# Reshaping a minibinder interface on RepA

The target was replication protein RepA from the archaeal class Thermococci, possibly a single domain of it. Its site combined a helical surface bearing aliphatic and aromatic side chains, the edge of several strands, and an arginine-rich N-terminal loop.

Target sequence: MEEVPQIRRRRPAVEKKIAEITPEDVRVSLVGKVVKVDKIDYIFWLDDGTGVIAIECEENILPKIGQTVRVIGRVIRNEKVHIYGEVVQDFSNVNLDYLEEIQELEKKILPKLENALVWWLE

The starting design was a 91-residue minibinder that met RepA through its first two helices and the loop between them.

Starting sequence: SKEEERLTEILLTLLDMLATQLIMRYKDPIEDNPELGITAEGVKENLDYVESVARKELYKELGGTPYMRRVIDKELPKSFDFIFNEVAKAL

This is the structural model for those sequences.
């Protein structure tokens, strides 16, 4: 290991539609509706209007059918593409009419906050 | 007013979304690099700076009225207190 600190960083989550997920994606942020839940294996299926994808998660963050959620997680590419959900955020009370406007604001603002956070990145 | 209510809903959701991203951006390096010795004091100092940057950007995008500037001033510190408390768990 080198003497100069090597900061091991996970890739930041990229806001995506399910249909836009590519093999190069490592971590994504998705917003959609829960259409199916498997309480035995802790898997749910998210439908964002462009596709449906399986989200594997821990027991304590398993959502309910019909719930709108934001999922942040790692893209897993085994025999099929699925998500390891690191965060499942309840969006049931979010006015989805504003969602695109809010996402555009996040795109404008988040990079500036990330630049301010770079003190441990050098 | 209806516009003030709309902008407040947008702000609150935006703050939740930004907080989630910032928490991960702080926690990931701390958890992945335990040898760095990152301290709570260092995190707090940096988060105070990040909050000031956030206030500037939120004023620009959503703070066109005194009402919205007051809502930003009320809610932004709460959001950053939450961020710090979550990040501190990784320390």
């Amino acid at each position: 290991m080198e003497e100069v600190p090597q900061i091991r960083r996970r890739r930041p989550a990229v806001e995506k539609k399910i249909a836009e997920i590519t093999p190069e994606d490592v971590r994504v942020s998705l917003v959609g509706k829960v259409v199916k839940v498997d309480k035995i294996d802790y898997i749910f299926w998210l439908d964002d209007g462009t596709g449906v994808i399986a989200i594997e998660c821990e027991e304590n963050i398993l959502p309910k059918i019909g719930q709108t959620v934001r999922v942040i997680g790692r893209v897993i590419r085994n025999e099929k593409v699925h998500i390891y959900g690191e965060v499942v955020q309840d969006f049931s009370n979010v006015n989805l009419d504003y969602l695109e406007e809010i996402q555009e604001l996040e795109k404008k603002i988040l990079p500036k906050l990330e630049n301010a956070l770079v003190w441990w990145l050098e | 007013s209806k516009e003030e209510e709309r902008l407040t809903e947008i702000l609150l959701t935006l703050l939740d979304m930004l907080a989630t991203q910032l928490i991960m951006r702080y926690k990931d390096p701390i958890e992945d690099n335990p040898e760095l010795g990152i301290t709570a004091e260092g995190v707090k100092e940096n988060l105070d700076y990040v909050e000031s940057v956030a206030r500037k950007e939120l004023y620009k995008e959503l703070g066109g009225t005194p009402y919205m500037r007051r809502v930003i001033d009320k809610e932004l510190p709460k959001s950053f207190d939450f961020i710090f408390n979550e990040v501190a768990k990784a320390l």

Each variant was made from the running best and compared with it. All structures and outcomes were computed, and none was confirmed by experiment.

## The helical contacts and the outer surface

The predicted binding outcome for E9A+Y49F, against the starting design, was a wash. On binder helix 1, alanine still touched target Y98, and on helix 2, phenylalanine lay against target A116 as tyrosine had. Neither the carboxylate nor the hydroxyl appeared necessary, and the starting design remained the running best.

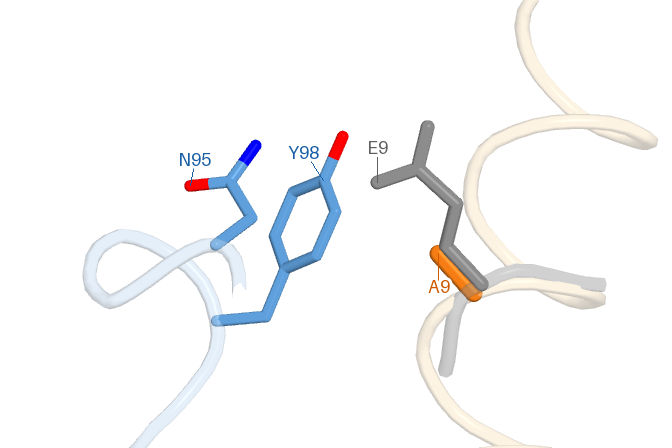
E9A beside target N95 and Y98, with the old side chain gray, the new one orange and target residues blue. Dashes in these pictures mark polar contacts in a single prediction; a bond that most other predictions lack is treated as absent in the text.

With K74E in place, the binder was predicted to bind as before. This helix 3 position made no lasting contact with RepA as either lysine or glutamate, which probably explains why reversing its charge mattered so little. It was not kept.

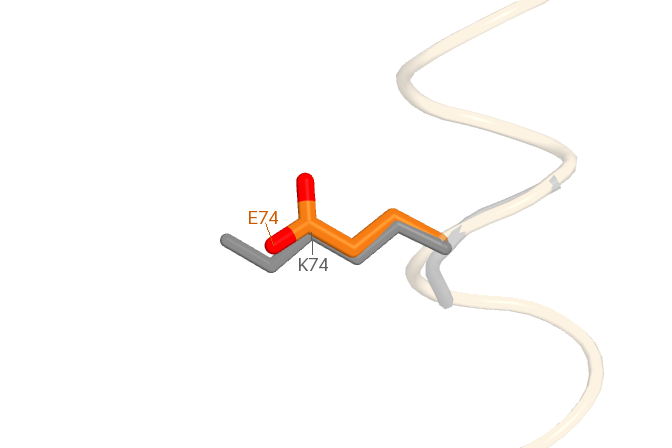
K74E, with no target residue near enough to be drawn.

For P29I+N46S, predicted affinity improved over the running best. Binder P29 had rested on target W120, whereas isoleucine reached target L121. On helix 2, binder N46 had touched target W119 and hydrogen-bonded to the backbone of target A116; the smaller serine met target W120 instead. The pair may have fitted the target's C-terminal hydrophobic cluster better, though neither substitution was tested alone. Both were carried forward.

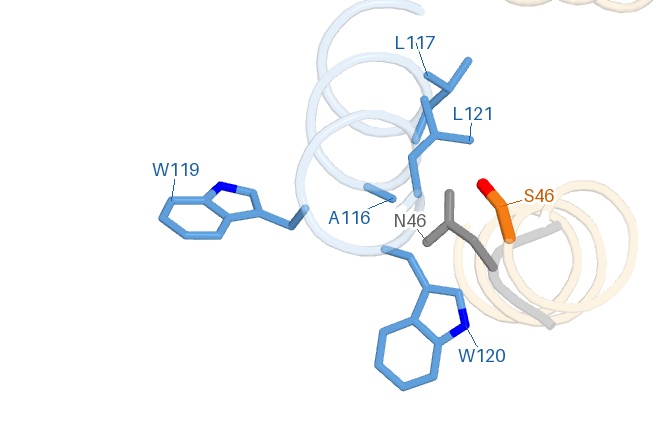
N46S among target A116, L117, W119, W120 and L121.

## Along the strands and beside the arginine-rich loop

M17Q+E57S yielded a binder expected to grip RepA less firmly than the running best, and was discarded. Binder M17 had nestled against target R70, F91, I102 and E106. Glutamine hydrogen-bonded to that glutamate but lost the isoleucine, while serine at binder position 57 gave up a salt bridge to target K112. A polar amide may have been a poor replacement for methionine in this partly hydrophobic pocket.

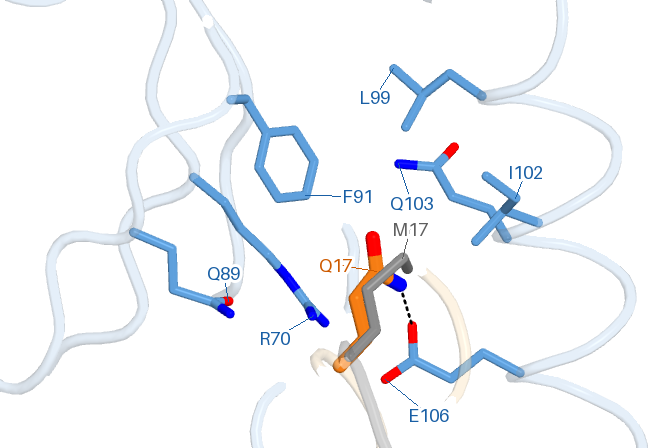
M17Q with target R70, F91, I102 and E106.

Against the running best, the computed outcome for T20V+E31K was a gain. Valine traded threonine's hydrogen bond to target Q89 for nonpolar contact spanning target V87 and Q89. Binder K31 replaced a salt bridge to target R10 with a like-charge approach. Better packing on the strand plausibly outweighed that repulsion, but the effects were not separated. Both joined the running best.

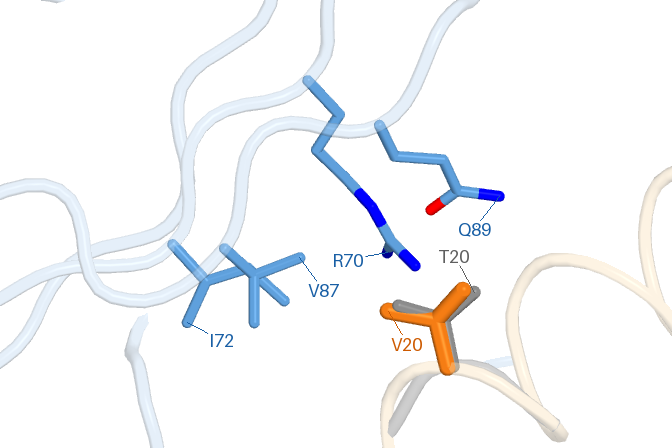
T20V facing target R70, I72, V87 and Q89.

Once R25L was introduced, the binder was predicted to bind more tightly. The helix 1 arginine had formed a salt bridge with target E114 and a hydrogen bond to the backbone of target R10, but sat close to target R9 and R27. Leucine settled on target P12, and binder Q21 gained a hydrogen bond to the backbone of target A13. Removing a positive charge from among these arginines probably repaid the lost polar bonds. R25L was kept.

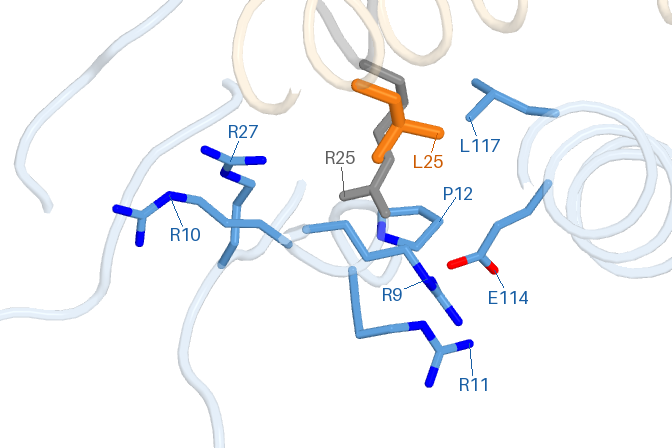
R25L amid target R9, R10, P12, R27 and E114.

## Helix 2 and the target's C-terminal helical surface

L22V+E57S retained the predicted affinity of the running best and was not adopted. The shorter valine only grazed target L113, and serine again lost target K112 while still touching target I109. That salt bridge therefore looked dispensable, which suggested, without proving it, that M17Q had caused the earlier loss.

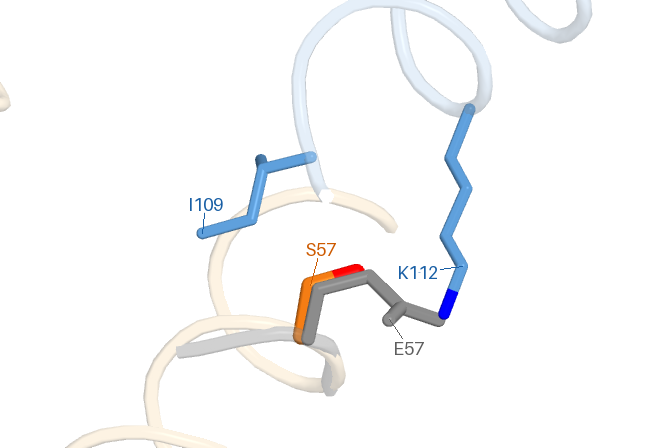
E57S next to target I109 and K112.

E57D gave a binder modelled to grip just as firmly, so the running best stood. Although one methylene shorter, aspartate preserved both the contact with target I109 and the salt bridge to target K112, perhaps because lysine is flexible enough to adjust.

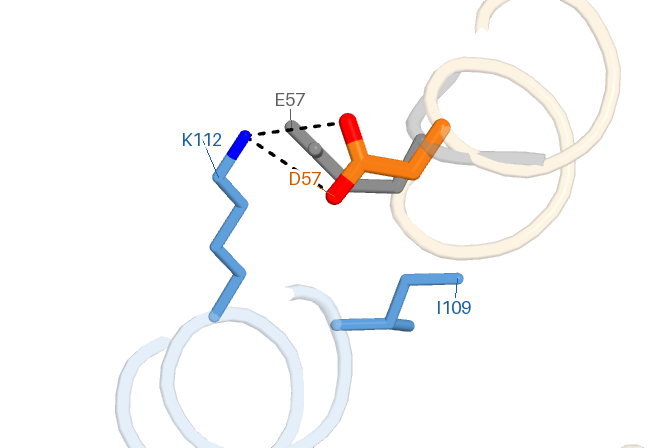
E57D next to target I109 and K112.

The predicted result for S46I+L58Q was neither gain nor loss. Where binder S46 had touched only target W120, isoleucine added target L117 and L121. Binder position 58 merely brushed target I109 before and after. The extra hydrophobic contact brought no evident benefit, and the pair was set aside.

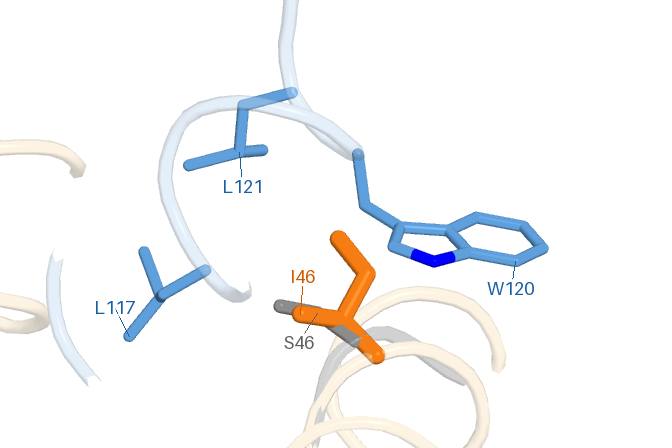
S46I against target L117, W120 and L121.

## The rim of the interface

Carrying R6Y+E35V, the binder was expected to bind much as before. Near the start of helix 1, tyrosine stayed against target Y98 and replaced the salt bridge to target E101 with a hydrogen bond. In the binder's loop, valine lost the salt bridge to target R8 and found no steady partner. Neither ion pair seemed essential, and the running best was unchanged.

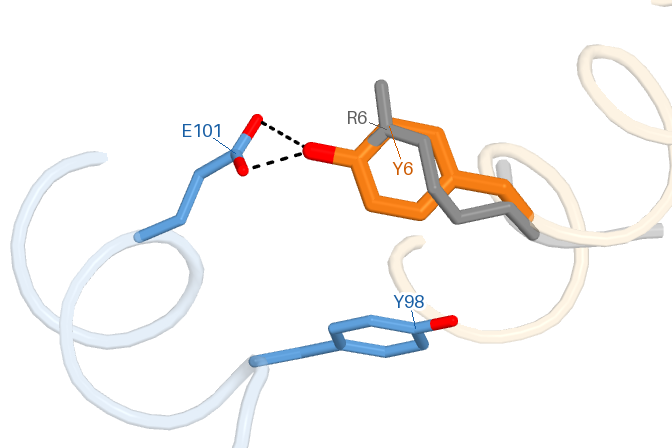
R6Y beside target Y98 and E101.

With D28E, computed affinity stayed level with the running best. The longer acid kept its contact with target R10 and its salt bridge to target R27, but also approached the like-charged target E86. Its added reach offered no apparent advantage, so aspartate stayed.

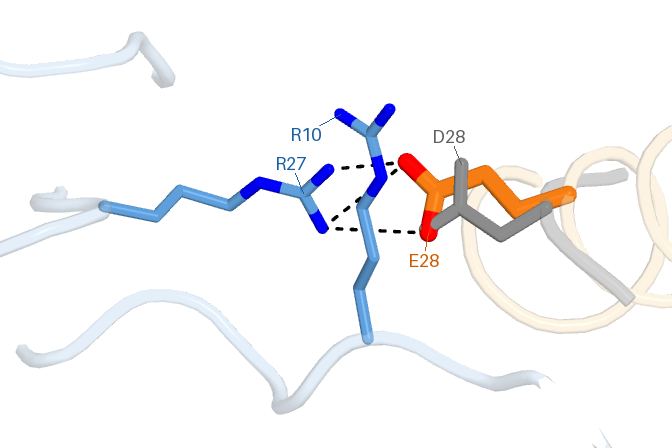
D28E with target R10 and R27.

E9N+Y49L produced a binder predicted to hold RepA equally firmly, and was not kept. Asparagine still met target Y98, while leucine kept target A116 but lost target W119. As with E9A+Y49F, both binder positions appeared tolerant, and position 49 did not seem to need a ring.

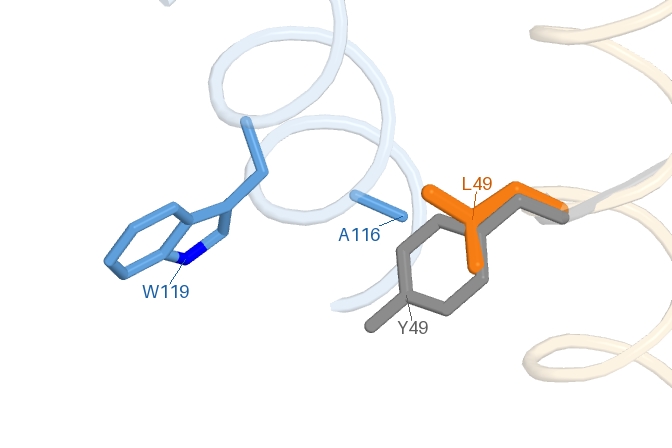
Y49L near target A116 and W119.

For S46R, the modelled binding outcome was a wash. Arginine lay against target L117 and W119 in place of serine's contact with target W120, and binder I29 lost target R9 and L121 while gaining target I7. Position 46 seemed to accommodate very different side chains, and serine remained.

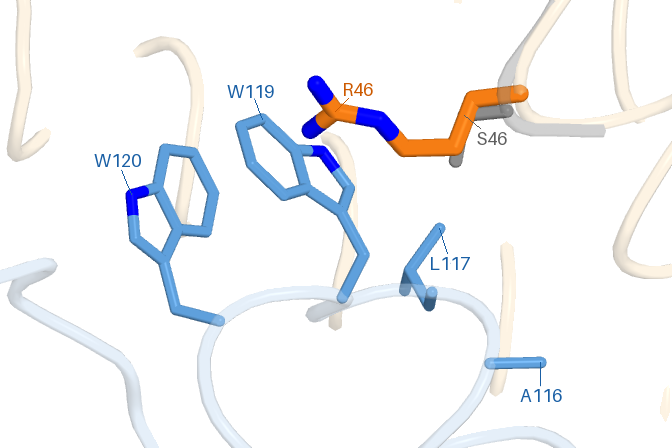
S46R among target A116, L117, W119 and W120.

After D32E, the binder was predicted to bind as it had before. At the end of helix 1, glutamate preserved the salt bridge to target R10 and added some contact with target R8. The hydrogen bond to that residue also survived, as it came from the binder's backbone. The substitution was not carried forward.

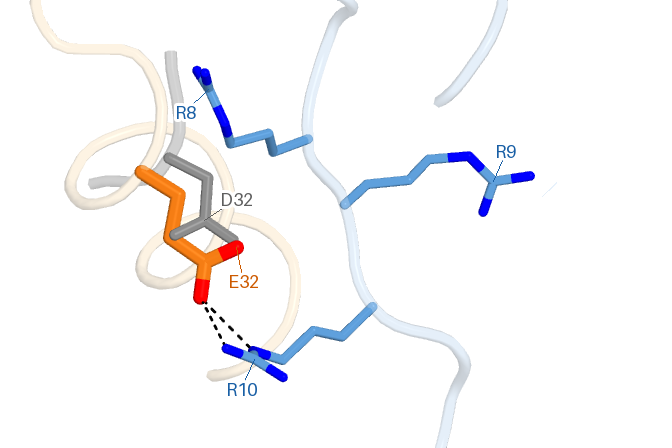
D32E alongside target R8, R9 and R10.

## The binding face of helix 1

For M17W+L58M, predicted affinity diminished versus the running best. Tryptophan reached further, touching target V31, L99 and Q103 and hydrogen-bonding to target E15 and E106, but binder I10 and L14 both lost target I102. Binder position 58 still only skimmed target I109. The bulky ring may have disturbed the neighboring helix packing, although it was not tested alone. The pair was dropped.

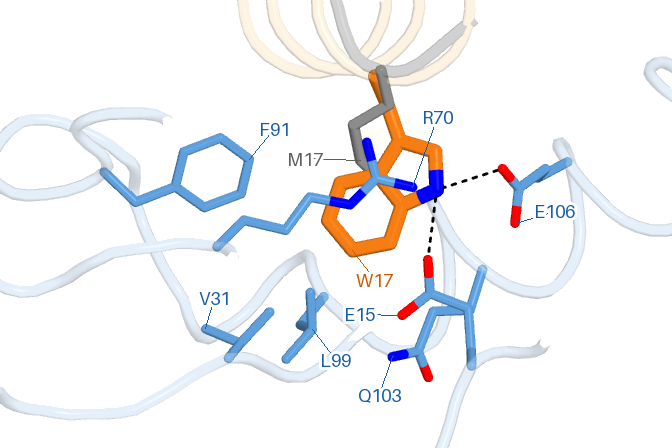
M17W surrounded by target E15, V31, R70, F91, L99, Q103 and E106.

Q21D+N33H yielded a binder expected to grip less firmly, and was also dropped. Aspartate gained a salt bridge to target R70, but lost glutamine's hydrogen bond to the backbone of target A13 and sat near the acidic target E106. In the binder's loop, histidine lost asparagine's hydrogen bond to the backbone of target R8. Either missing bond, or the repulsion, could have been responsible.

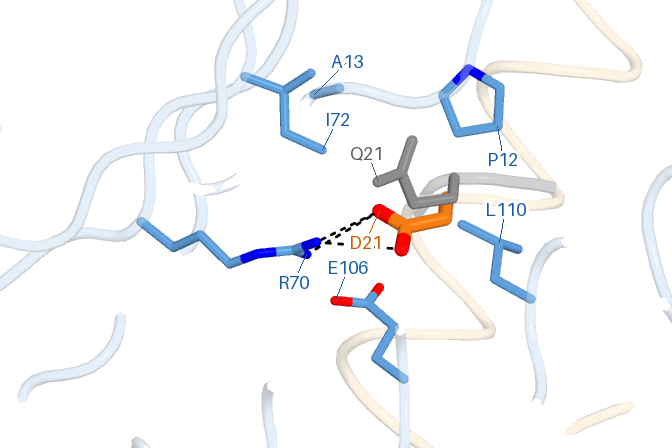
Q21D with target A13, R70, E106 and L110.

The computed outcome for D32K+E57D was a tie with the running best, which stayed in place. Binder K32 kept the backbone hydrogen bond to target R8 but faced target R10 with a like charge, while binder D57 again paired with target K112. At position 32, the sign of the charge seemed to matter little.

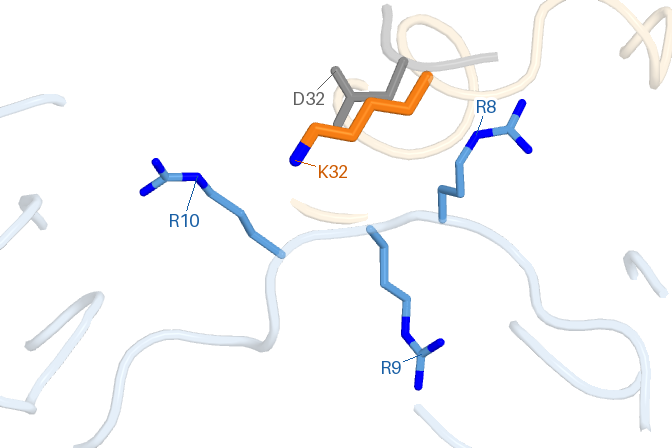
D32K alongside target R8, R9 and R10.

With R6Q+L25W installed, the binder was predicted to bind more loosely. Glutamine lost the salt bridge to target E101. Tryptophan kept target P12, added target E114 and L117, and hydrogen-bonded to the backbone of target R10, yet binder Q21 no longer nestled against target A13. Crowding by the ring or the missing polar bond at binder position 6 could explain the loss. Neither substitution was kept.

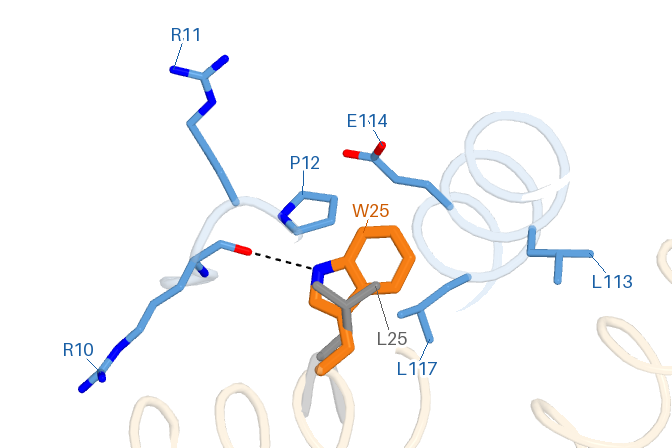
L25W amid target R10, P12, E114 and L117.

For L25M, predicted affinity matched the running best. Methionine kept target P12 and, like tryptophan, reached target E114 and L117. A flexible, medium-sized nonpolar side chain apparently served as well as leucine, but the added contacts brought no gain, and leucine stayed.

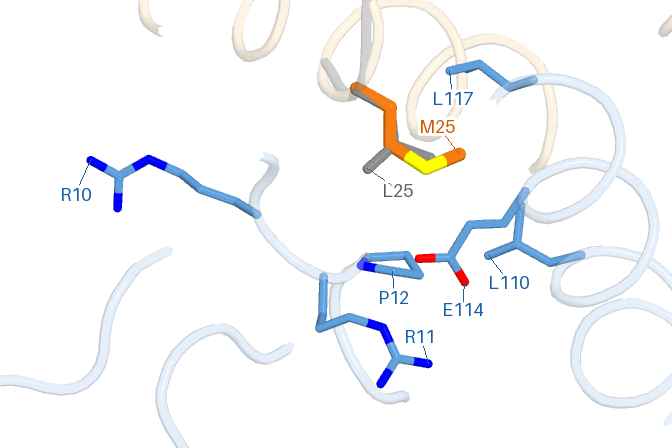
L25M amid target P12, L110, E114 and L117.

## The whole interface

The best design overall carried T20V+R25L+P29I+E31K+N46S. It was predicted to bind far better than the starting design, and its interface was modelled with confidence.

Final sequence: SKEEERLTEILLTLLDMLAVQLIMLYKDIIKDNPELGITAEGVKESLDYVESVARKELYKELGGTPYMRRVIDKELPKSFDFIFNEVAKAL

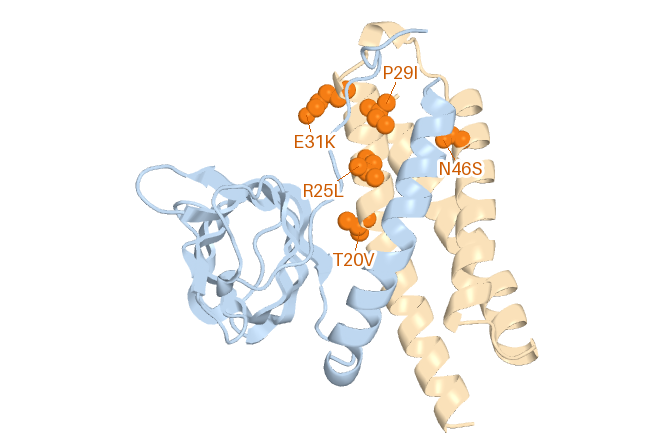
The final complex, with RepA pale blue, the binder pale orange and side chains that differ from the start as orange spheres.

The predictions favored a largely nonpolar stripe along binder helix 1. Binder I10, L14 and L18 lay on the target's helical surface, supported by V50 and V53 from binder helix 2, although none of these was varied. Among the tested positions, the favored designs had methionine at 17 beside target F91 and I102, valine at 20 on the strands, and isoleucine at 29 near target L121, all inferred from paired substitutions. The clearest single preference was for leucine or methionine over arginine at binder position 25, against target P12.

The favored designs also kept the amides of binder Q21 and N33, which bonded to the target's loop backbone, and an acid at binder position 28 facing target R27. Salt bridges from binder positions 32, 35 and 57 appeared optional, and positions 9, 46 and 49 accepted varied side chains.

The predictions argued against arginine at binder position 25 and, less directly, against tryptophan at 17 or 25, glutamine at 17 and aspartate at 21. They favored side chains that fitted without disturbing their neighbors over those that simply touched more of RepA.